Student: The target is a HEAT repeat domain-containing protein from Oscillatoriales.

Target sequence: MIEDKSVKTSNVQNSVISTGNVVGNITNTHSTSAQQKNLTEAAAEIQQLLAQLSQSYPTTTAKEKRDLAIKAIEEIDKNPDIKAKVINALRAGGTAALMELINNPVVRILTPMLDSLLEDAN

Starting binder: SVAAERARELELNGNDIAGFIVRQVRRKATGRRARRRLRRRVRRAVRKAGKQMGVSRRDTERIIRKVTRKALRKLN

In silico complex, binder last:
Amino acid sequence: MIEDKSVKTSNVQNSVISTGNVVGNITNTHSTSAQQKNLTEAAAEIQQLLAQLSQSYPTTTAKEKRDLAIKAIEEIDKNPDIKAKVINALRAGGTAALMELINNPVVRILTPMLDSLLEDAN
Amino acid sequence: SVAAERARELELNGNDIAGFIVRQVRRKATGRRARRRLRRRVRRAVRKAGKQMGVSRRDTERIIRKVTRKALRKLN
Repeated sequence: MIEDKSVKTSNVQNSVISTGNVVGNITNTHSTSAQQKNLTEAAAEIQQLLAQLSQSYPTTTAKEKRDLAIKAIEEIDKNPDIKAKVINALRAGGTAALMELINNPVVRILTPMLDSLLEDAN
Repeated sequence: SVAAERARELELNGNDIAGFIVRQVRRKATGRRARRRLRRRVRRAVRKAGKQMGVSRRDTERIIRKVTRKALRKLN
């Protein structure tokens, strides 16, 4: 599990140490824990959705990765609860911050699709 | 070449992105308004994707035209 060490003996405050500085350190886009929670929650929903879809669909080729991303965005678009969480996160933190938290380079095509989802909601 | 392959991938990505946008636009608009909205949104999305993929602006604009033309046919 946690291998060795004293590993977390010198831990740090999560929100400040993260590299989420978009505009500048503590004065970046937002510093409220509620907004960070919105981003984290939406990222988790998308990660869970991608994991579920990956159980049913192959993800080896570039086409298969695109198809997975399309299936994901369409599921978000049709599920009001998930869609609302995603839209709120995009409004609060932006698409780049959300994609960074999703941290899944396989589905980079999601970035313009998430932008489109937000644009359609506005 | 590498540039040609990136452009082909952008076109494939662009067609898939545009398919999603067509479904969104179809729900909200018809006729001339739908076509105008589709052109604007597809251009914006494909331009962003092209930048992400390192496709030249020249190739990206060419691909926007191709993808948009195909998407307009799907809208009708």

Every structure and binding outcome here comes from computation rather than experiment.

The first candidate is Q52L, in the binder's second helix, where Gln52 rests against the target's Thr111. What happens?

Tutor: Computed binding goes down, so the starting binder remains the working design. Leucine still touches Thr111, and binder Arg40 gains a salt bridge to target Glu119, so the contacts don't explain the loss.

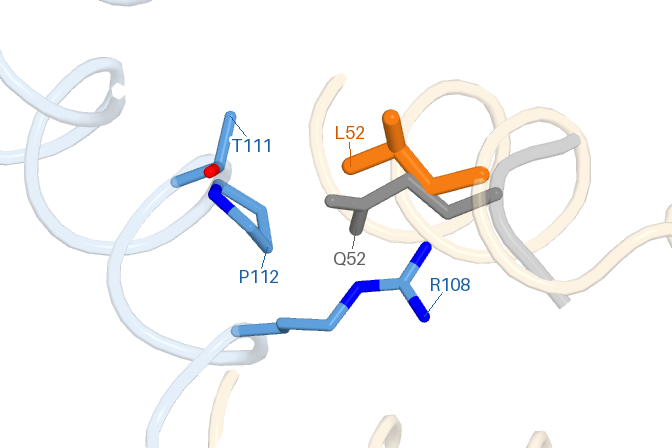
Q52L, with the old side chain gray, the new one orange, and target Arg108, Thr111 and Pro112 blue. Throughout, dashed lines are the polar contacts of just the one model drawn; the text goes by what most predictions agree on, which may be fewer bonds.

Student: In the first helix, Gln24 hydrogen-bonds to target Ser116 and lies against Asp120. What about Q24H?

Tutor: It brings a large predicted loss. Histidine hydrogen-bonds to target Asp77 and Asp120 but gives up Ser116. Its rigid ring probably cannot place a polar group where glutamine does.

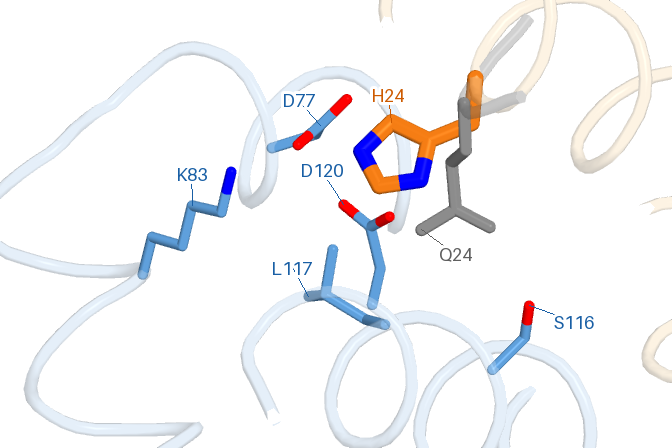
Q24H with target Asp77, Ser116 and Asp120.

Student: Arg41, in the second helix, hydrogen-bonds to the side chain and backbone of target Ser116, touches Glu119 and forms a salt bridge with Asp120. How does R41N fare?

Tutor: The modelled interaction gets weaker. Asparagine only grazes Glu119; short and neutral, it seems unable to sustain that network.

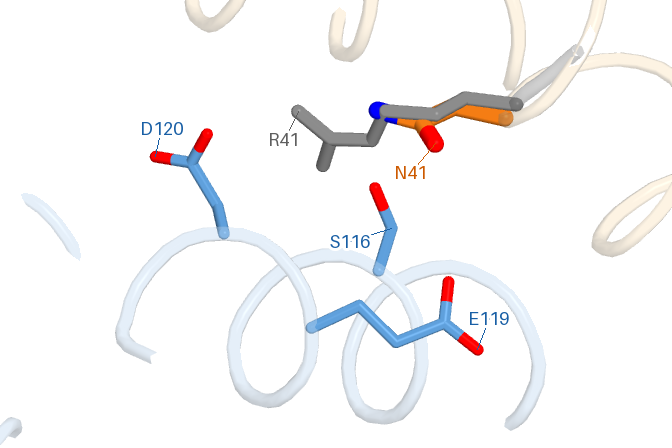
R41N with target Ser116, Glu119 and Asp120.

Student: Leu12, in the first helix, leans on target Arg66. What does L12F do?

Tutor: Computed binding goes down sharply. Although larger, phenylalanine hardly reaches Arg66. A flat ring may fit this spot less well than leucine's branched tip.

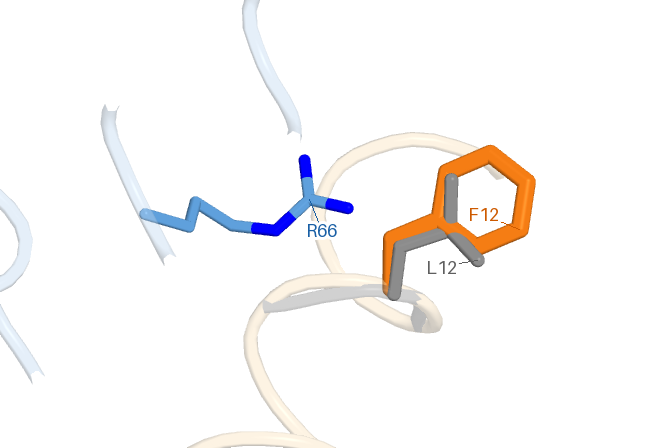
L12F beside target Arg66.

Student: Back to Gln24 and its contacts with target Ser116 and Asp120: what about Q24R?

Tutor: It is computed to be strongly unfavorable. Arginine forms salt bridges with target Asp77 and Asp120, but approaches the positive Lys83. Like histidine, it loses the Ser116 hydrogen bond, which suggests that new polar contacts elsewhere cannot replace it.

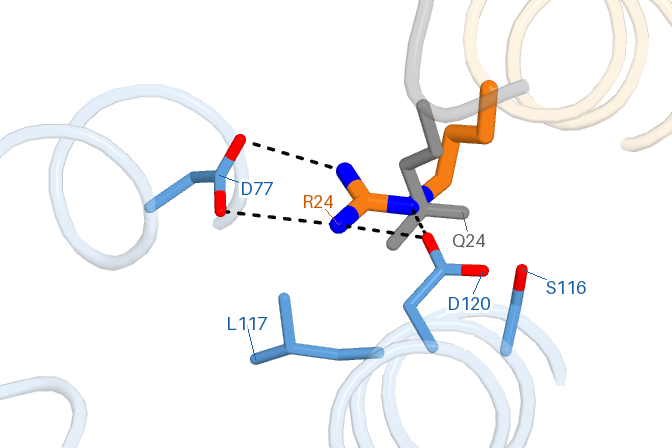
Q24R with target Asp77, Ser116 and Asp120.

Student: R41Y replaces the arginine that spans target Ser116, Glu119 and Asp120. What is the result?

Tutor: A predicted loss. Tyrosine touches both acidic residues and hydrogen-bonds to Asp120, while binder Arg37 and Arg40 pick up salt bridges. As with asparagine, though, this position loses its charge and its bonds to Ser116, which is the likely cost.

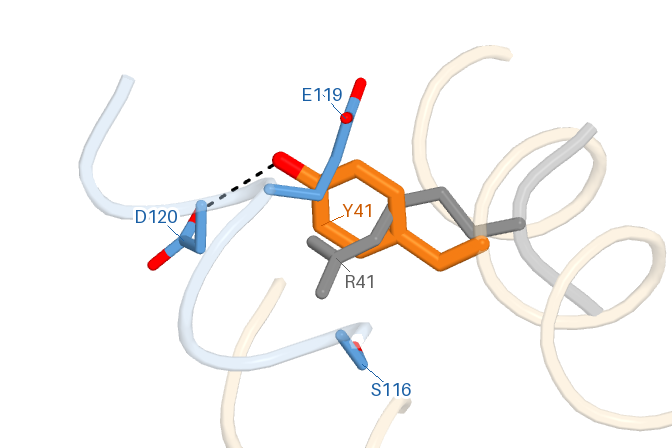
R41Y with target Ser116, Glu119 and Asp120.

Student: Lys28, in the first helix, meets target Asp120 through packing, a salt bridge and a hydrogen bond to its backbone. And K28N?

Tutor: Computed binding stays about level, and the working design keeps lysine. Asparagine still hydrogen-bonds to Asp120, which may suffice while binder Arg41 pairs with that charge.

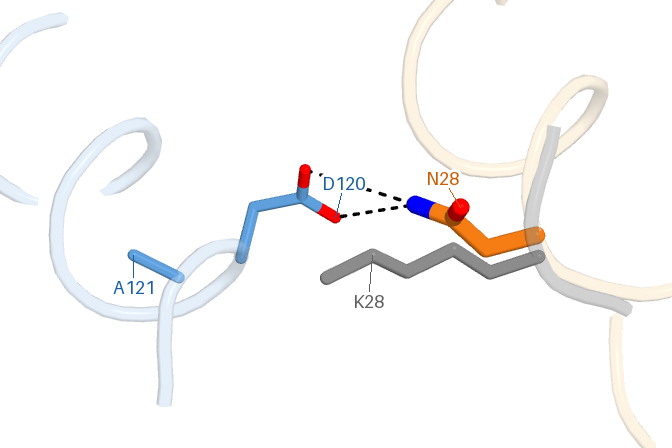
K28N with target Asp120 and Ala121.

Student: Arg23, on the same helix, forms a salt bridge with target Glu74. How does R23L do?

Tutor: The modelled interaction gets much weaker. Leucine makes no lasting contact with the target, and a hydrocarbon has little to offer a carboxylate, so the missing salt bridge is the probable cause.

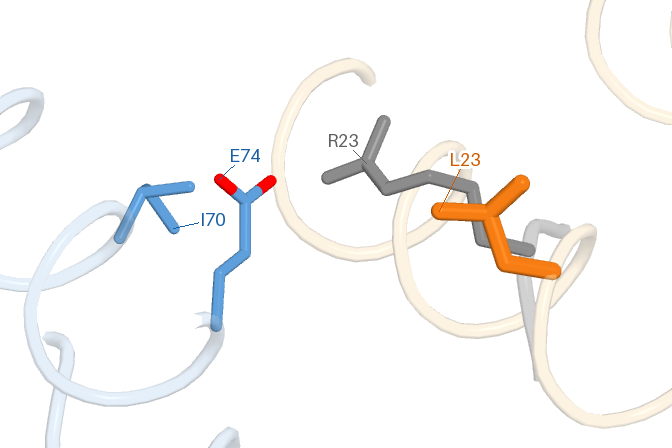
R23L with target Ile70 and Glu74.

Student: And R23A, which puts a smaller residue in place of that partner for target Glu74?

Tutor: Again, a large predicted loss. Alanine also finds no stable contact. With both sizes faring badly, the evidence points to arginine's charge and reach as the missing ingredients.

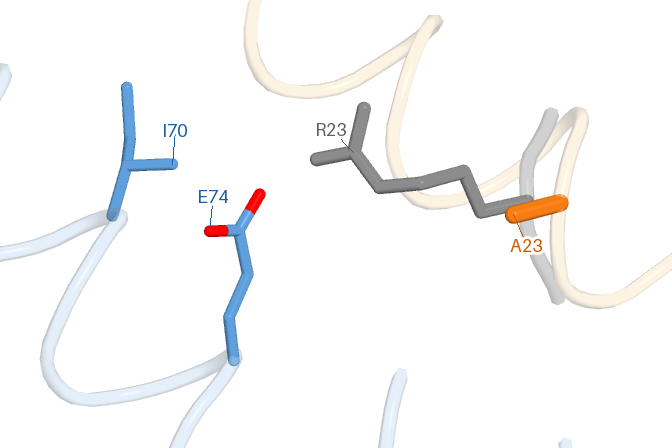
R23A with target Ile70 and Glu74.

Student: What about L12R, at the leucine lying against target Arg66?

Tutor: Computed binding goes down. The new arginine brings a positive charge near Arg66, though binder Gln52 gains a hydrogen bond to the backbone of target Arg108. Repulsion may contribute, but neutral phenylalanine does worse, so lost packing is the likelier shared explanation.

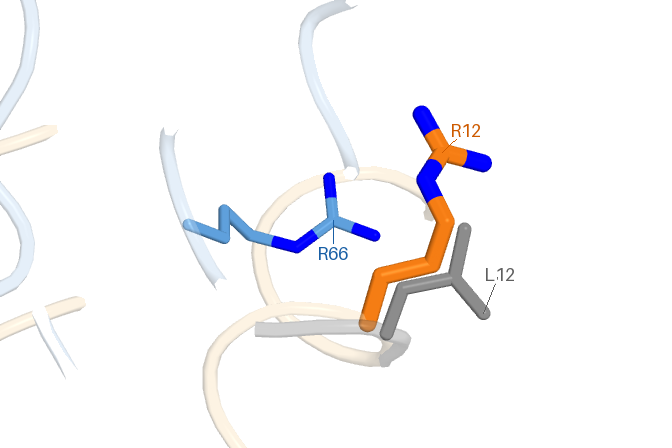
L12R beside target Arg66.

Student: Phe20, in the first helix, lies across target Ile73, Glu74 and Asp77. What does F20L do?

Tutor: The modelled interaction gets far weaker. Leucine keeps Ile73 and reaches target Met113, but lets go of Glu74 and Asp77. The ring's broad surface apparently matters beyond simply being hydrophobic.

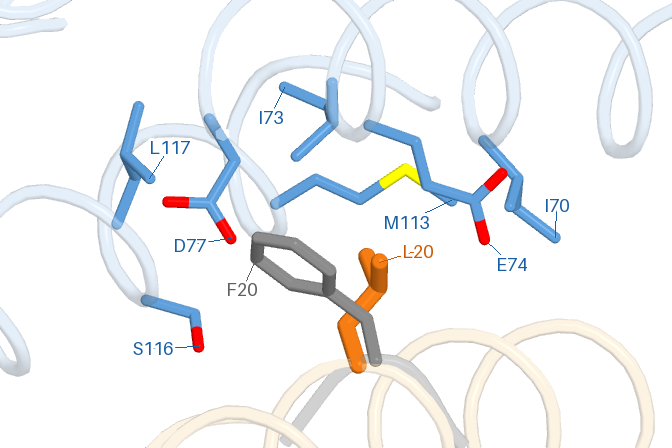
F20L with target Ile73, Glu74, Asp77 and Met113.

Student: Asp16, a turn earlier, forms a salt bridge with target Arg66, touches Ile70 and sits near the negative Asp67. How about D16W?

Tutor: It is computed to be strongly unfavorable. Tryptophan keeps only Ile70, and other contacts shift: binder Glu9 pairs with Arg66, and binder Phe20 reaches target Ser116 and Leu117. The bulky ring may be changing how the helix sits.

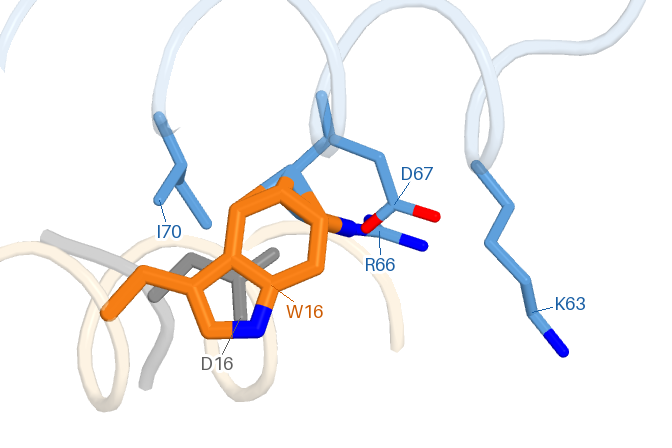
D16W with target Arg66, Asp67 and Ile70.

Student: Ile21, also in the first helix, just brushes target Ser116. What happens with I21S?

Tutor: Computed binding goes down steeply. Serine brushes Ser116 too, so direct contact explains little. Binder Gln24 loses its packing against target Asp120, among other shifts, so perhaps isoleucine helps hold its neighbors in position.

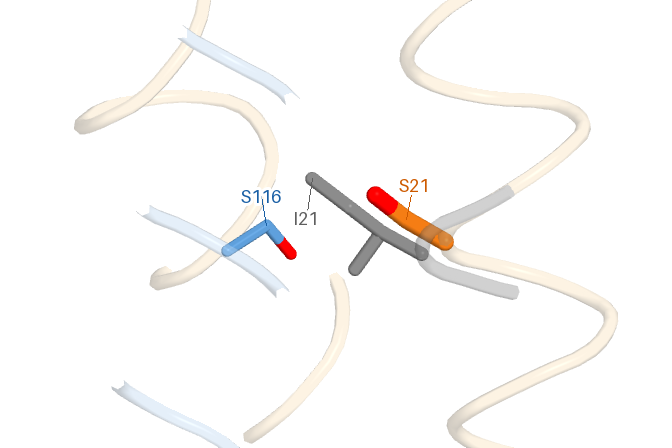
I21S beside target Ser116.

Student: Lys48, in the second helix, rests against target Asp115 and forms a salt bridge with it. What about K48L?

Tutor: It gives a predicted gain and joins the working design. Leucine contacts target Thr111, Pro112 and Asp115, while binder Arg44 takes over the salt bridge. The benefit plausibly comes from covering the proline's nonpolar ring while Asp115 stays paired. Binder Asn13 and Ile17 lose touch with target Ile109, as in several unfavorable candidates, so that change alone is a poor guide.

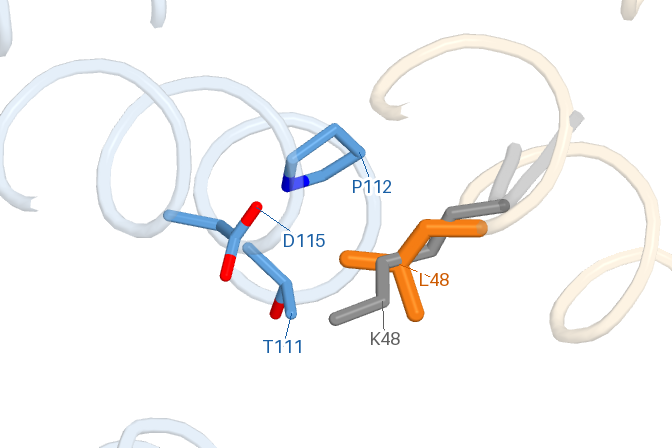
K48L with target Thr111, Pro112 and Asp115.

Student: On that background comes D16V, replacing the aspartate that pairs with target Arg66, touches Ile70 and lies near Asp67. How does it fare?

Tutor: Computed binding goes up, and this mutation is carried forward too. Valine nestles against target Arg66, Ile70 and Met113, and binder Asn13 gains a hydrogen bond to Arg66, although binder Phe20 and Leu48 slip off target Glu74 and Thr111, respectively. Tryptophan also removes the charge near Asp67, so valine's compact fit probably makes the difference, with the caveat that the backgrounds differ.

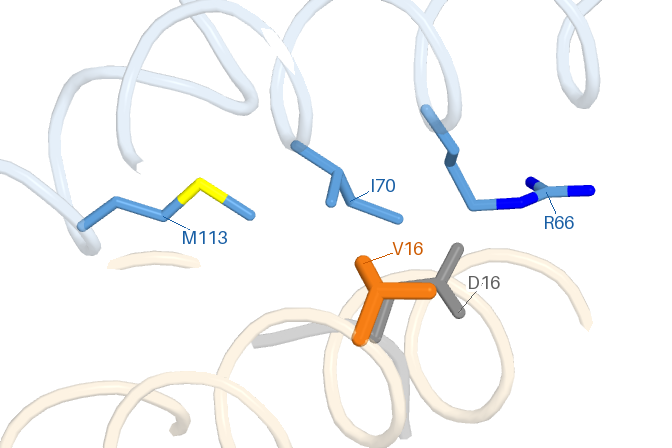
D16V with target Arg66, Ile70 and Met113.

Student: Its neighbor Ile17 now touches target Pro112 and Met113. What does I17L do?

Tutor: The modelled interaction is essentially unchanged, so isoleucine stays. Leucine touches the same residues, suggesting that this nonpolar patch accepts either shape.

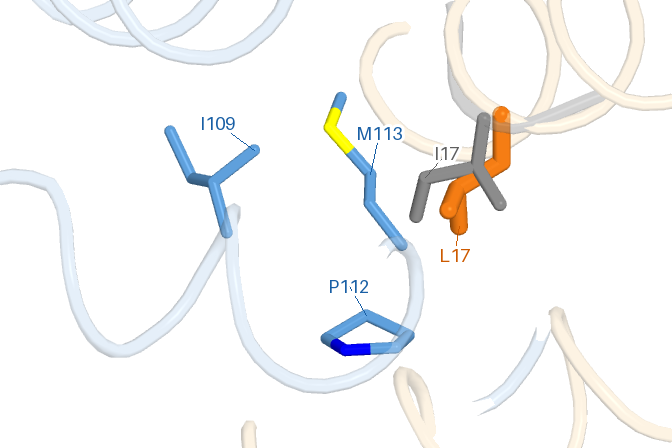
I17L with target Ile109, Pro112 and Met113.

Student: The binder's Arg73, in its third helix, has no persistent contact with the target. And R73K?

Tutor: Computed binding holds about steady, and the mutation is not kept. Lysine likewise stays clear of the target and preserves the charge, which probably explains why little changes.

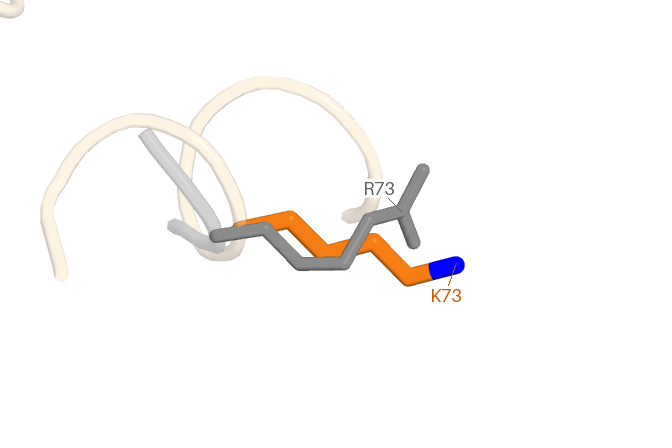
R73K, with no target residue close enough to be drawn.

Student: Which design comes out best overall?

Tutor: K48L+D16V, with a large predicted gain over the start and a confidently modelled interface.

Final binder: SVAAERARELELNGNVIAGFIVRQVRRKATGRRARRRLRRRVRRAVRLAGKQMGVSRRDTERIIRKVTRKALRKLN

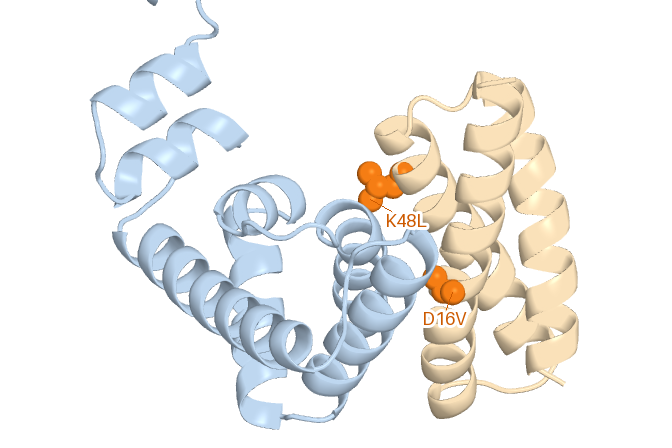
The final complex, with the target pale blue, the binder pale orange and the K48L+D16V side chains as orange spheres.

Student: What does this target want from a binder?

Tutor: The predictions favor well-fitted nonpolar side chains bordered by specific polar ones. On the binder's first helix, that means Leu12 against target Arg66, compact Val16 against Ile70 and Met113, isoleucine or leucine at 17 against Pro112, and aromatic Phe20 across Ile73 and Asp77, with Ile21 retained beside Ser116. On the second helix, they favor Leu48 over target Pro112, with binder Arg44 pairing with target Asp115 and Glu119.

Among polar positions, they favor binder Arg23 for target Glu74, and binder Gln24 and Arg41 for target Ser116 and Asp120. Salt bridges seem unequal in value: those from binder positions 16, 28 and 48 can be given up, whereas every replacement tried at 23 and 41 lowers computed binding.

The predictions also argue against bulky rings at binder positions 12 and 16, arginine at 12, shrinking Phe20 or Ile21, leucine at 52, and trading Gln24's hydrogen bond to target Ser116 for contacts with nearby acidic residues.